Client: The target is a BolA family transcriptional regulator from Roseibium hamelinense: MSVKKTIETKLQEQFAPVHLNVIDESENHRGHGGWREGGETHFRVQIASTAFDGMSRVNRHRAINDVLAQELQDGVHALAIEARSPDEPDTRIR

The starting antibody Fv, numbered sequentially along each chain, is: VH: QVQLVQSGAEVKKPGSSVKVSCKASGGSGSSSTIIWVRQAPGQGLEWMGRILTLIDNANYAQKFQGRVTITADKSTTTAYMELSSLRSEDTAVYYCARGVPISLTSVIIDWGQGTLVTVSS VL: DIQMTQSPSTLSASVGDRVTITCRASQSVEEFVAWYQQKPGKAPKLLIYKASSLQSGVPSRFSGSGSGTEFTLTISSLQPDDFATYYCQQLYKSPLTFGQGTKLEIK

The two are predicted to dock like this:
Amino acid sequence: MSVKKTIETKLQEQFAPVHLNVIDESENHRGHGGWREGGETHFRVQIASTAFDGMSRVNRHRAINDVLAQELQDGVHALAIEARSPDEPDTRIR
Amino acid sequence: QVQLVQSGAEVKKPGSSVKVSCKASGGSGSSSTIIWVRQAPGQGLEWMGRILTLIDNANYAQKFQGRVTITADKSTTTAYMELSSLRSEDTAVYYCARGVPISLTSVIIDWGQGTLVTVSS
Amino acid sequence: DIQMTQSPSTLSASVGDRVTITCRASQSVEEFVAWYQQKPGKAPKLLIYKASSLQSGVPSRFSGSGSGTEFTLTISSLQPDDFATYYCQQLYKSPLTFGQGTKLEIK
Repeated sequence: MSVKKTIETKLQEQFAPVHLNVIDESENHRGHGGWREGGETHFRVQIASTAFDGMSRVNRHRAINDVLAQELQDGVHALAIEARSPDEPDTRIR
Repeated sequence: QVQLVQSGAEVKKPGSSVKVSCKASGGSGSSSTIIWVRQAPGQGLEWMGRILTLIDNANYAQKFQGRVTITADKSTTTAYMELSSLRSEDTAVYYCARGVPISLTSVIIDWGQGTLVTVSS
Repeated sequence: DIQMTQSPSTLSASVGDRVTITCRASQSVEEFVAWYQQKPGKAPKLLIYKASSLQSGVPSRFSGSGSGTEFTLTISSLQPDDFATYYCQQLYKSPLTFGQGTKLEIK
């Protein structure tokens, strides 16, 4: 199973999100430390879940990092996390 | 196949508390979500709350906020629901259920047998 | 809270009939609706998830449709085993509310 699919499966199981998008952004980091041929080193996680209701941004990130601890040990060098409750707006508005 | 076995029926006085247990056994054991639902006699299903057991995160319906506590003991695969300040309208069958992720959501597939809690003076 | 309103509250029908139960959400829940069957003295049983997907082991005479705020459960040809109470549930936002139920009775 690919690292992307493993991340998707774990996040679906642990947070039951209504929205989940896991993006391999490794090509954006070509030539930098931690990058390697074959990708799957840098991911963006866009997730909306009721699990985040009443949870601070720091605690949302901690929860996601805890769930993905094995992947972060094994070759994922960075996660960019966008975690929200279903009612919260997408914070990427310019 | 996961079986959920709940503690037995209870009769309680108004103002007291009840703690219902829900033990999971069998299957893959990937029950990361335990959900509590109640049903008053002749009435519909009412979602009370759930716990995401890996991150120890409980979420409650506002109606029960402040009176309900949902916990889990991973070492015994047992979840608990405690409801305090009981009233006669809390008389119901209390179900635990296992949420299983399907296509980005948890749906309830495995239900306990139910626990009747009767609140009377 | 998202209110889920089922109609009708009670439905009388005969074996072989086609029946439709509807569920309306007070705001969009996208496709995140499940349907359950419950018989007296028993826990509910999942029939349909994600509005239209049939759960394993459920007869194909059951189907679901809808998105946004309007959802339906259809039984294409009623069997004696189908006389029960049916509930919808939204799975979009906590609390994950149920509809009030539809009791399907033999005519």

Consultant: All the structures and effects we discuss are computed predictions about the binding interface, not measurements.

Client: If we make heavy Leu104Ile and light Leu91Gln, do we lose affinity?

Consultant: Yes, predicted affinity falls. Heavy Leu104 in CDR-H3 originally rests against target Gln12, and light Leu91 in CDR-L3 grazes target Val18. The variant has no reliable pose, so neither mutation can be singled out.

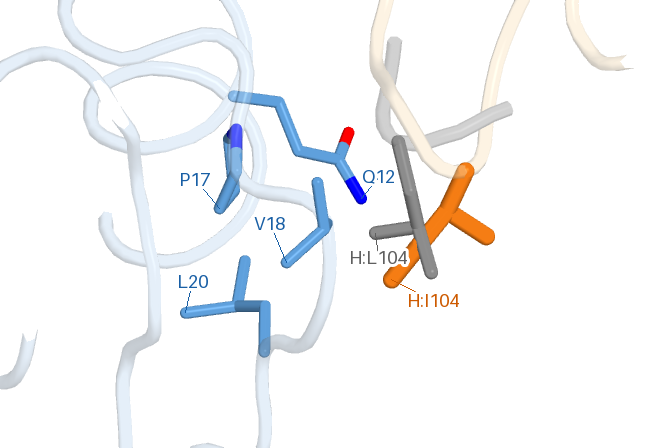
Heavy Leu104Ile near target Gln12 and Val18, with the old side chain gray, the new one orange and target residues blue. Dashes in these pictures mark polar contacts in a single prediction; the text goes by what most predictions agree on, which may be fewer bonds.

Client: Is binding preserved, improved or reduced following heavy Ser32Gly and Arg50Lys?

Consultant: Reduced, in the prediction. Ser32 in CDR-H1 hydrogen-bonds to the backbone of target Glu13 and contacts Gln14, while Arg50 in CDR-H2 brushes target Thr50 and Ala51. Losing the serine hydroxyl may matter, but the new pose is too uncertain to tell.

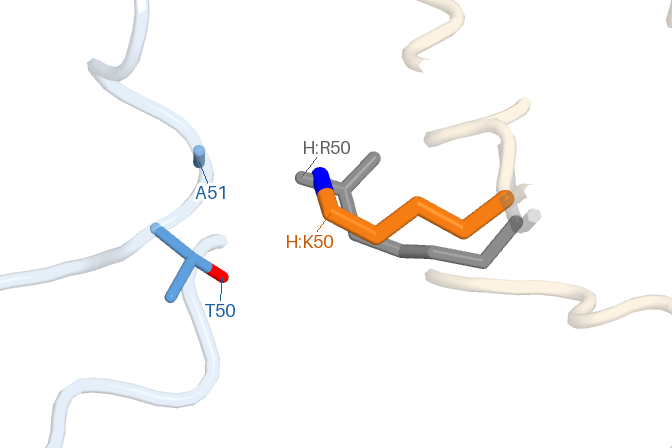
Heavy Arg50Lys, overlaid on the earlier pose, near target Thr50 and Ala51.

Client: Imagine a version with heavy Pro101Asn and light Phe32Tyr. How would its affinity compare?

Consultant: Lower predicted affinity than the starting design. Heavy Pro101 in CDR-H3 lies against helical target Gln12 and Glu13, and light Phe32 in CDR-L1 against target Val18. Both replacements add polarity, but no dependable pose shows what they do.

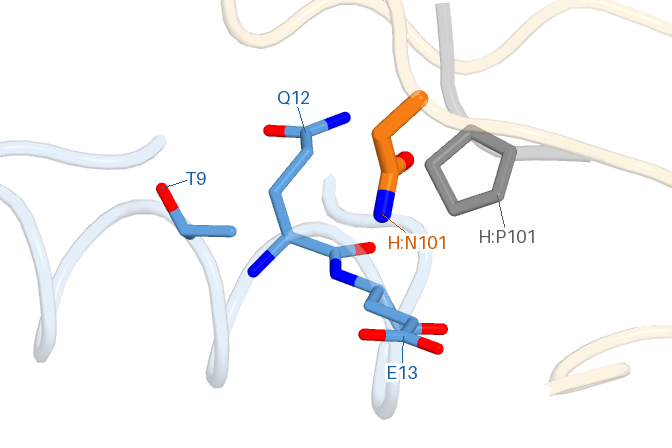
Heavy Pro101Asn near target Thr9, Gln12 and Glu13.

Client: Is the heavy Leu52Ser variant a poorer binder?

Consultant: Yes, it is predicted to be poorer. Leu52 in CDR-H2 nestles against target Ala51, and small, polar serine probably cannot replace that hydrophobic contact, though the variant's placement is uncertain.

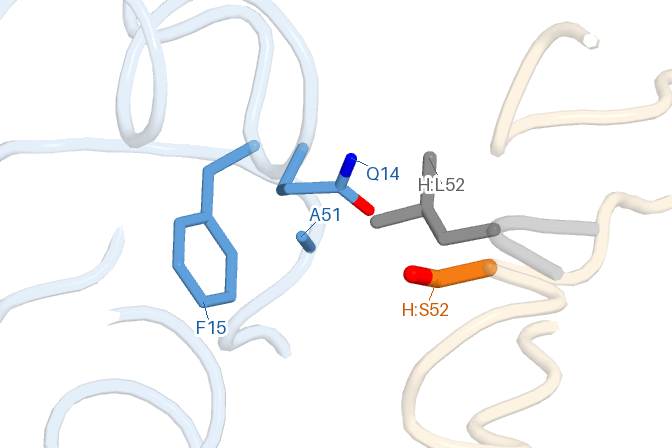
Heavy Leu52Ser near target Gln14, Phe15 and Ala51.

Client: If we make heavy Leu54Gly, do we lose affinity?

Consultant: No, predicted affinity rises greatly. Leu54 in CDR-H2 presses on target Gln14, which glycine only skims. Meanwhile, heavy Asn57 gains contact with target Ala51 and a hydrogen bond to its backbone. Removing bulk may let the loop settle more favorably. This becomes the best design so far.

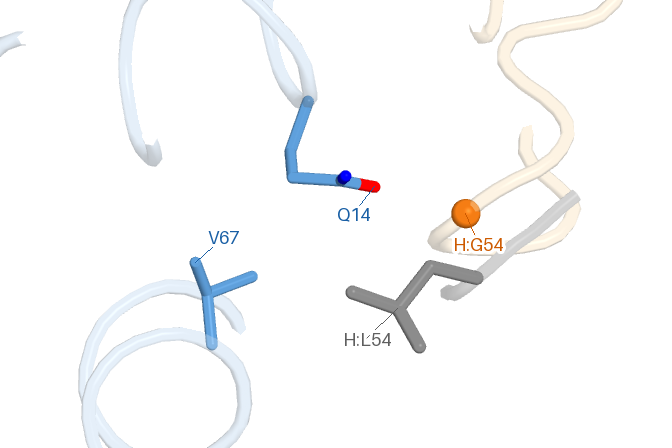
Heavy Leu54Gly near target Gln14 and Val67.

Client: What happens to binding following heavy Arg50Lys and Pro101Glu?

Consultant: It is sharply reduced in the model. Lysine keeps the hydrogen bond that Arg50 now makes to target Thr50. Pro101 only brushes target Gln12 and Glu13, whereas glutamate lies against Gln12 and Ala16. An acid near target Glu13 may be unwelcome, but the two mutations are not separated here.

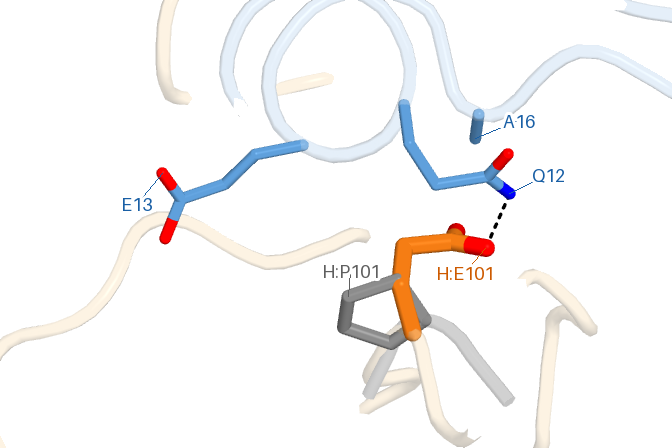
Heavy Pro101Glu near target Gln12, Glu13 and Ala16.

Client: Imagine changing the best design so far only by heavy Ser31Arg. How would it compare?

Consultant: Lower affinity is expected. Ser31 in CDR-H1 has no lasting target contact, and arginine forms a salt bridge with target Glu13. That looks attractive, so the contacts do not explain the loss.

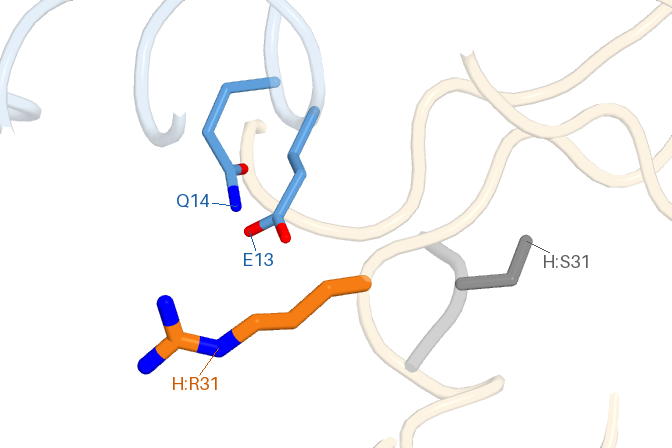
Heavy Ser31Arg near target Glu13 and Gln14.

Client: Is light Phe32Tyr on its own a poorer binder?

Consultant: Yes, by prediction. Tyrosine keeps the ring's contact with Val18, on a target strand, and adds a hydrogen bond to its backbone. Perhaps that bond does not repay the cost of taking a hydroxyl out of water.

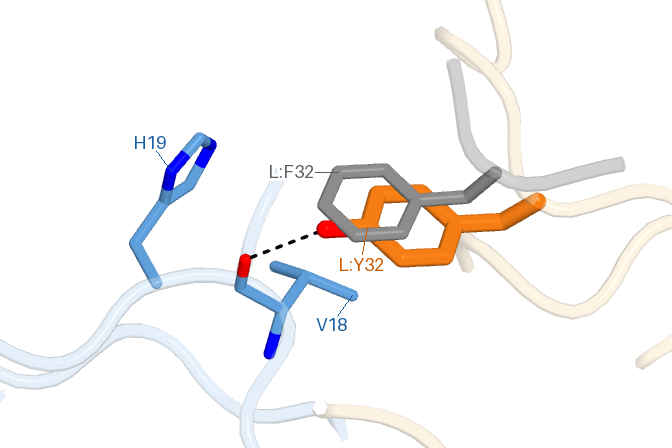
Light Phe32Tyr near target Val18 and His19.

Client: Do we lose affinity with heavy Ser106Ala?

Consultant: No, predicted affinity is about the same. Either residue at this CDR-H3 position just grazes target Ala16, so the hydroxyl seems dispensable. Heavy Thr105 gains contact with target Val18, without clear benefit. We keep serine.

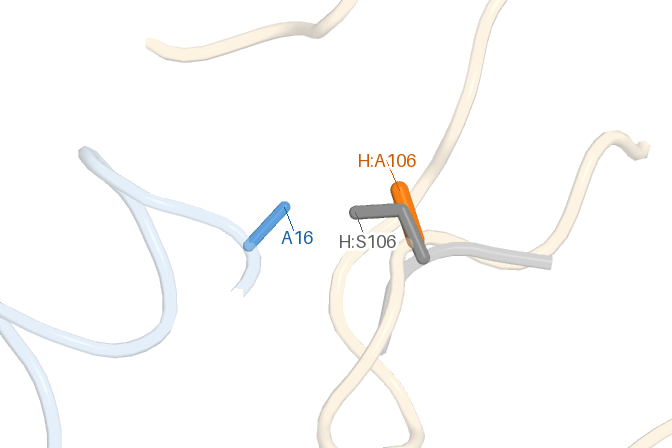
Heavy Ser106Ala near target Ala16.

Client: Is binding preserved, improved or reduced following heavy Ser31Arg, Thr33Gln and Leu104Asp?

Consultant: Improved, according to the prediction. Arg31 makes no persistent contact this time. Gln33 in CDR-H1 just reaches target Ala16, where threonine had no stable contact, and Asp104 touches target Gln12 more lightly than leucine. These small shifts do not explain the gain or assign credit. All three join Gly54 in the best design so far.

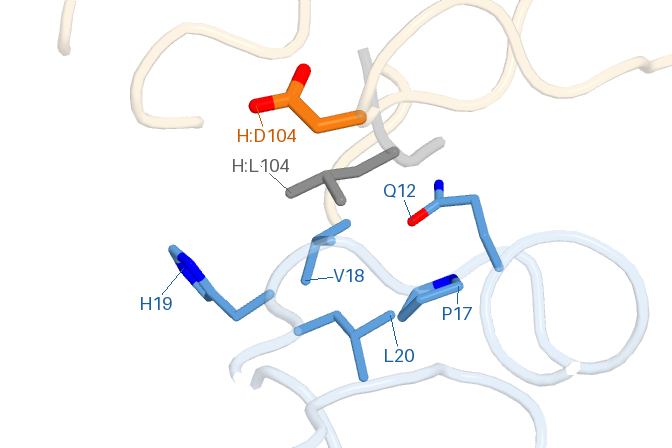
Heavy Leu104Asp near target Gln12, Val18 and Leu20.

Client: Imagine adding only heavy Ile102Gly to that design. How would affinity compare?

Consultant: It is predicted to be lower. Neither residue holds a contact with the target, so any cause is probably indirect, perhaps a looser CDR-H3.

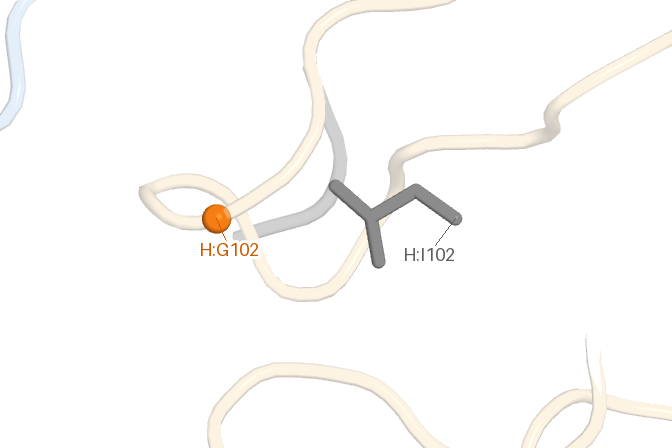
Heavy Ile102Gly, with the old binder overlaid on the new pose and no target residue close enough to draw.

Client: Is the heavy Ser103Val variant a poorer binder?

Consultant: Yes, in the model. Serine and valine both just brush target Gln12, leaving the loss unexplained by contacts. A branched, hydrophobic side chain may suit this part of CDR-H3 less well.

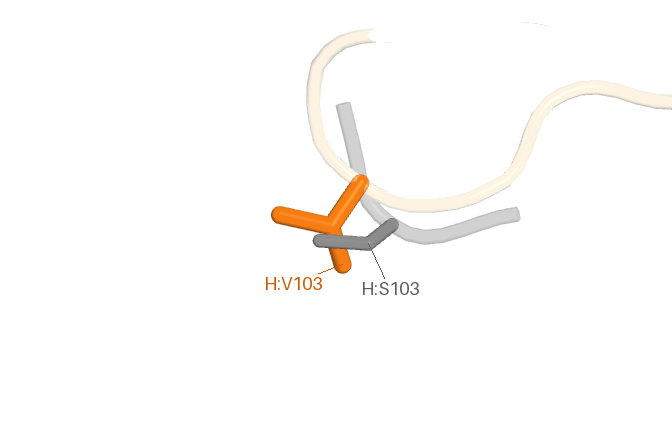
Heavy Ser103Val, with no target residue close enough to draw.

Client: If we make heavy Val100Arg and Ile102Gly together, do we lose affinity?

Consultant: No, we gain predicted affinity. Position 100 has no lasting target contact either way, and Gly102 now skims target Gln12. Heavy Pro101 loses contact with target Glu13, while heavy Asn59 in CDR-H2 gains a hydrogen bond to target Asp53. Since Ile102Gly alone does worse, Arg100 makes the difference in this background, perhaps by reshaping the loop. Both enter the best design so far.

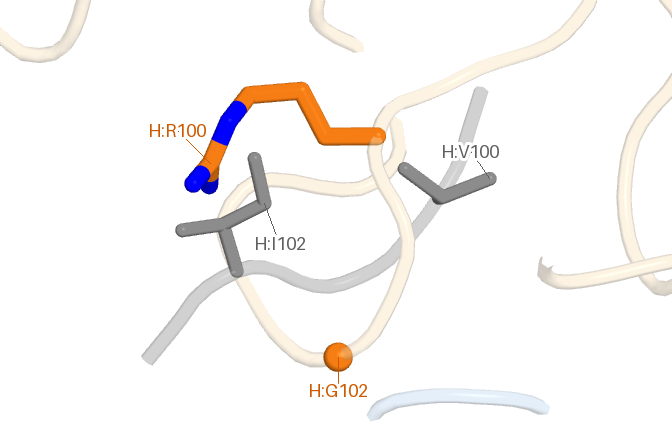
Heavy Ile102Gly and Val100Arg, with the old binder overlaid on the new pose and no target residue close enough to draw.

Client: How does binding fare following heavy Ser103Val and light Phe32Tyr?

Consultant: Predicted binding is reduced. Valine sits more firmly against target Gln12 than serine. Tyrosine retains contact with target Val18 and His19 and again bonds to the Val18 backbone. However, heavy Asn59 loses a hydrogen bond to the backbone of target Thr50. Each mutation also does worse alone in earlier designs.

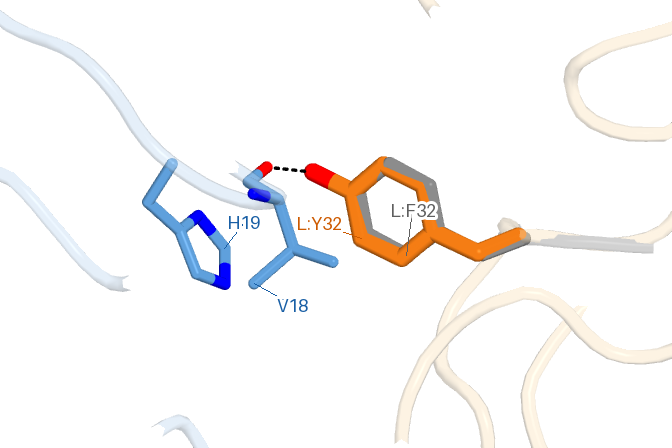
Light Phe32Tyr near target Val18 and His19.

Client: Imagine heavy Ser28Thr and Ile109Ala with light Ser94Thr. How would that compare with the best design so far?

Consultant: Much lower predicted affinity. Neither heavy position holds a target contact, before or after. Light Thr94 in CDR-L3 keeps serine's contact with target Thr50 and adds a hydrogen bond to Asp53. But heavy Asn57 loses its bond to target Ala51, and heavy Asn59 its bonds to target Thr50 and Asp53. That disruption probably outweighs the addition, whichever mutation causes it.

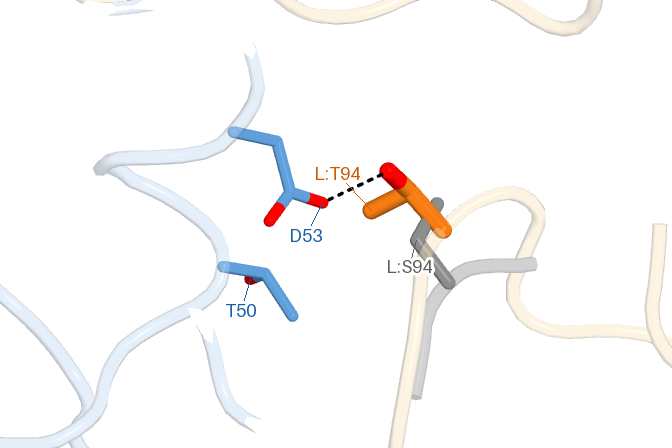
Light Ser94Thr near target Thr50 and Asp53.

Client: Is a variant with heavy Ser106Ala, light Phe32Tyr and light Ser94Thr a poorer binder?

Consultant: Yes, far poorer by prediction. Heavy Ala106 still grazes target Ala16. Light Tyr32 bonds to the target Val18 backbone but loses contact with His19, and light Tyr92 slips off Val18. Light Thr94 hydrogen-bonds to target Asp53 while heavy Asn59 again lets go of it, suggesting competition, although Ser94Thr is never tested alone.

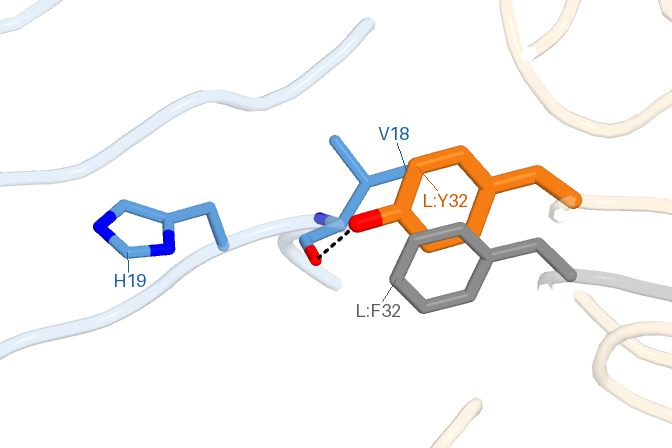
Light Phe32Tyr near target Val18 and His19.

Client: If we make heavy Gly102Tyr, do we lose affinity?

Consultant: Yes, predicted affinity falls steeply. Glycine skims target Gln12, whereas tyrosine reaches target Thr9. Heavy Asn59 loses its bonds to target Thr50 and Asp53, and light Tyr92 its contact with target Val18. The large ring may shift the binder away from those contacts.

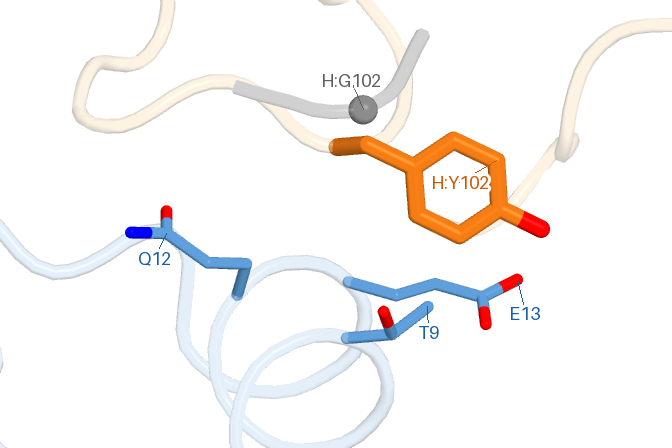
Heavy Gly102Tyr near target Thr9, Gln12 and Glu13.

Client: Which design is best overall?

Consultant: The one with heavy Ser31Arg, Thr33Gln, Leu54Gly, Val100Arg, Ile102Gly and Leu104Asp, and an unchanged light chain. It is predicted to bind far better than the start, with a confidently modelled interface. Its sequence is: VH: QVQLVQSGAEVKKPGSSVKVSCKASGGSGSRSQIIWVRQAPGQGLEWMGRILTGIDNANYAQKFQGRVTITADKSTTTAYMELSSLRSEDTAVYYCARGRPGSDTSVIIDWGQGTLVTVSS VL: DIQMTQSPSTLSASVGDRVTITCRASQSVEEFVAWYQQKPGKAPKLLIYKASSLQSGVPSRFSGSGSGTEFTLTISSLQPDDFATYYCQQLYKSPLTFGQGTKLEIK

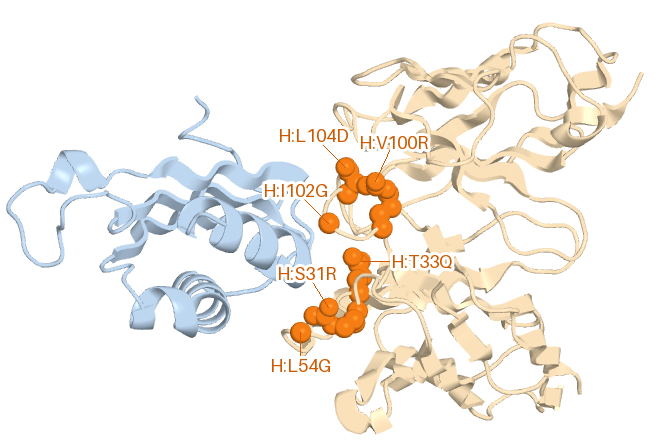
The final complex, with the target pale blue, the binder pale orange and side chains that differ from the start as orange spheres.

Client: What does this target want from a binder?

Consultant: The predictions favor hydrophobic side chains at heavy Leu52 and Ile55 against target Phe15, with Leu52 also covering Ala51. Polar heavy residues supply hydrogen bonds: Ser32 to the target Glu13 backbone, Arg50 to target Thr50, Asn57 to the target Ala51 backbone, and Asn59 to the target Thr50 backbone and Asp53.

On the light chain, they favor aromatic Phe32 and Tyr92 around target Val18, Glu30 bonding to target His19, Lys93 pairing with target Asp87, and small Ser94 against target Thr50. Several of these residues are never varied, so their support comes from modelled contacts alone.

They also favor glycine at heavy 54 and, alongside Arg100, at heavy 102. They disfavor serine at heavy 52, tyrosine at heavy 102 or light 32, and valine at heavy 103. Above all, they discourage adding a contact at the expense of the hydrogen bonds made by heavy Asn57 and Asn59.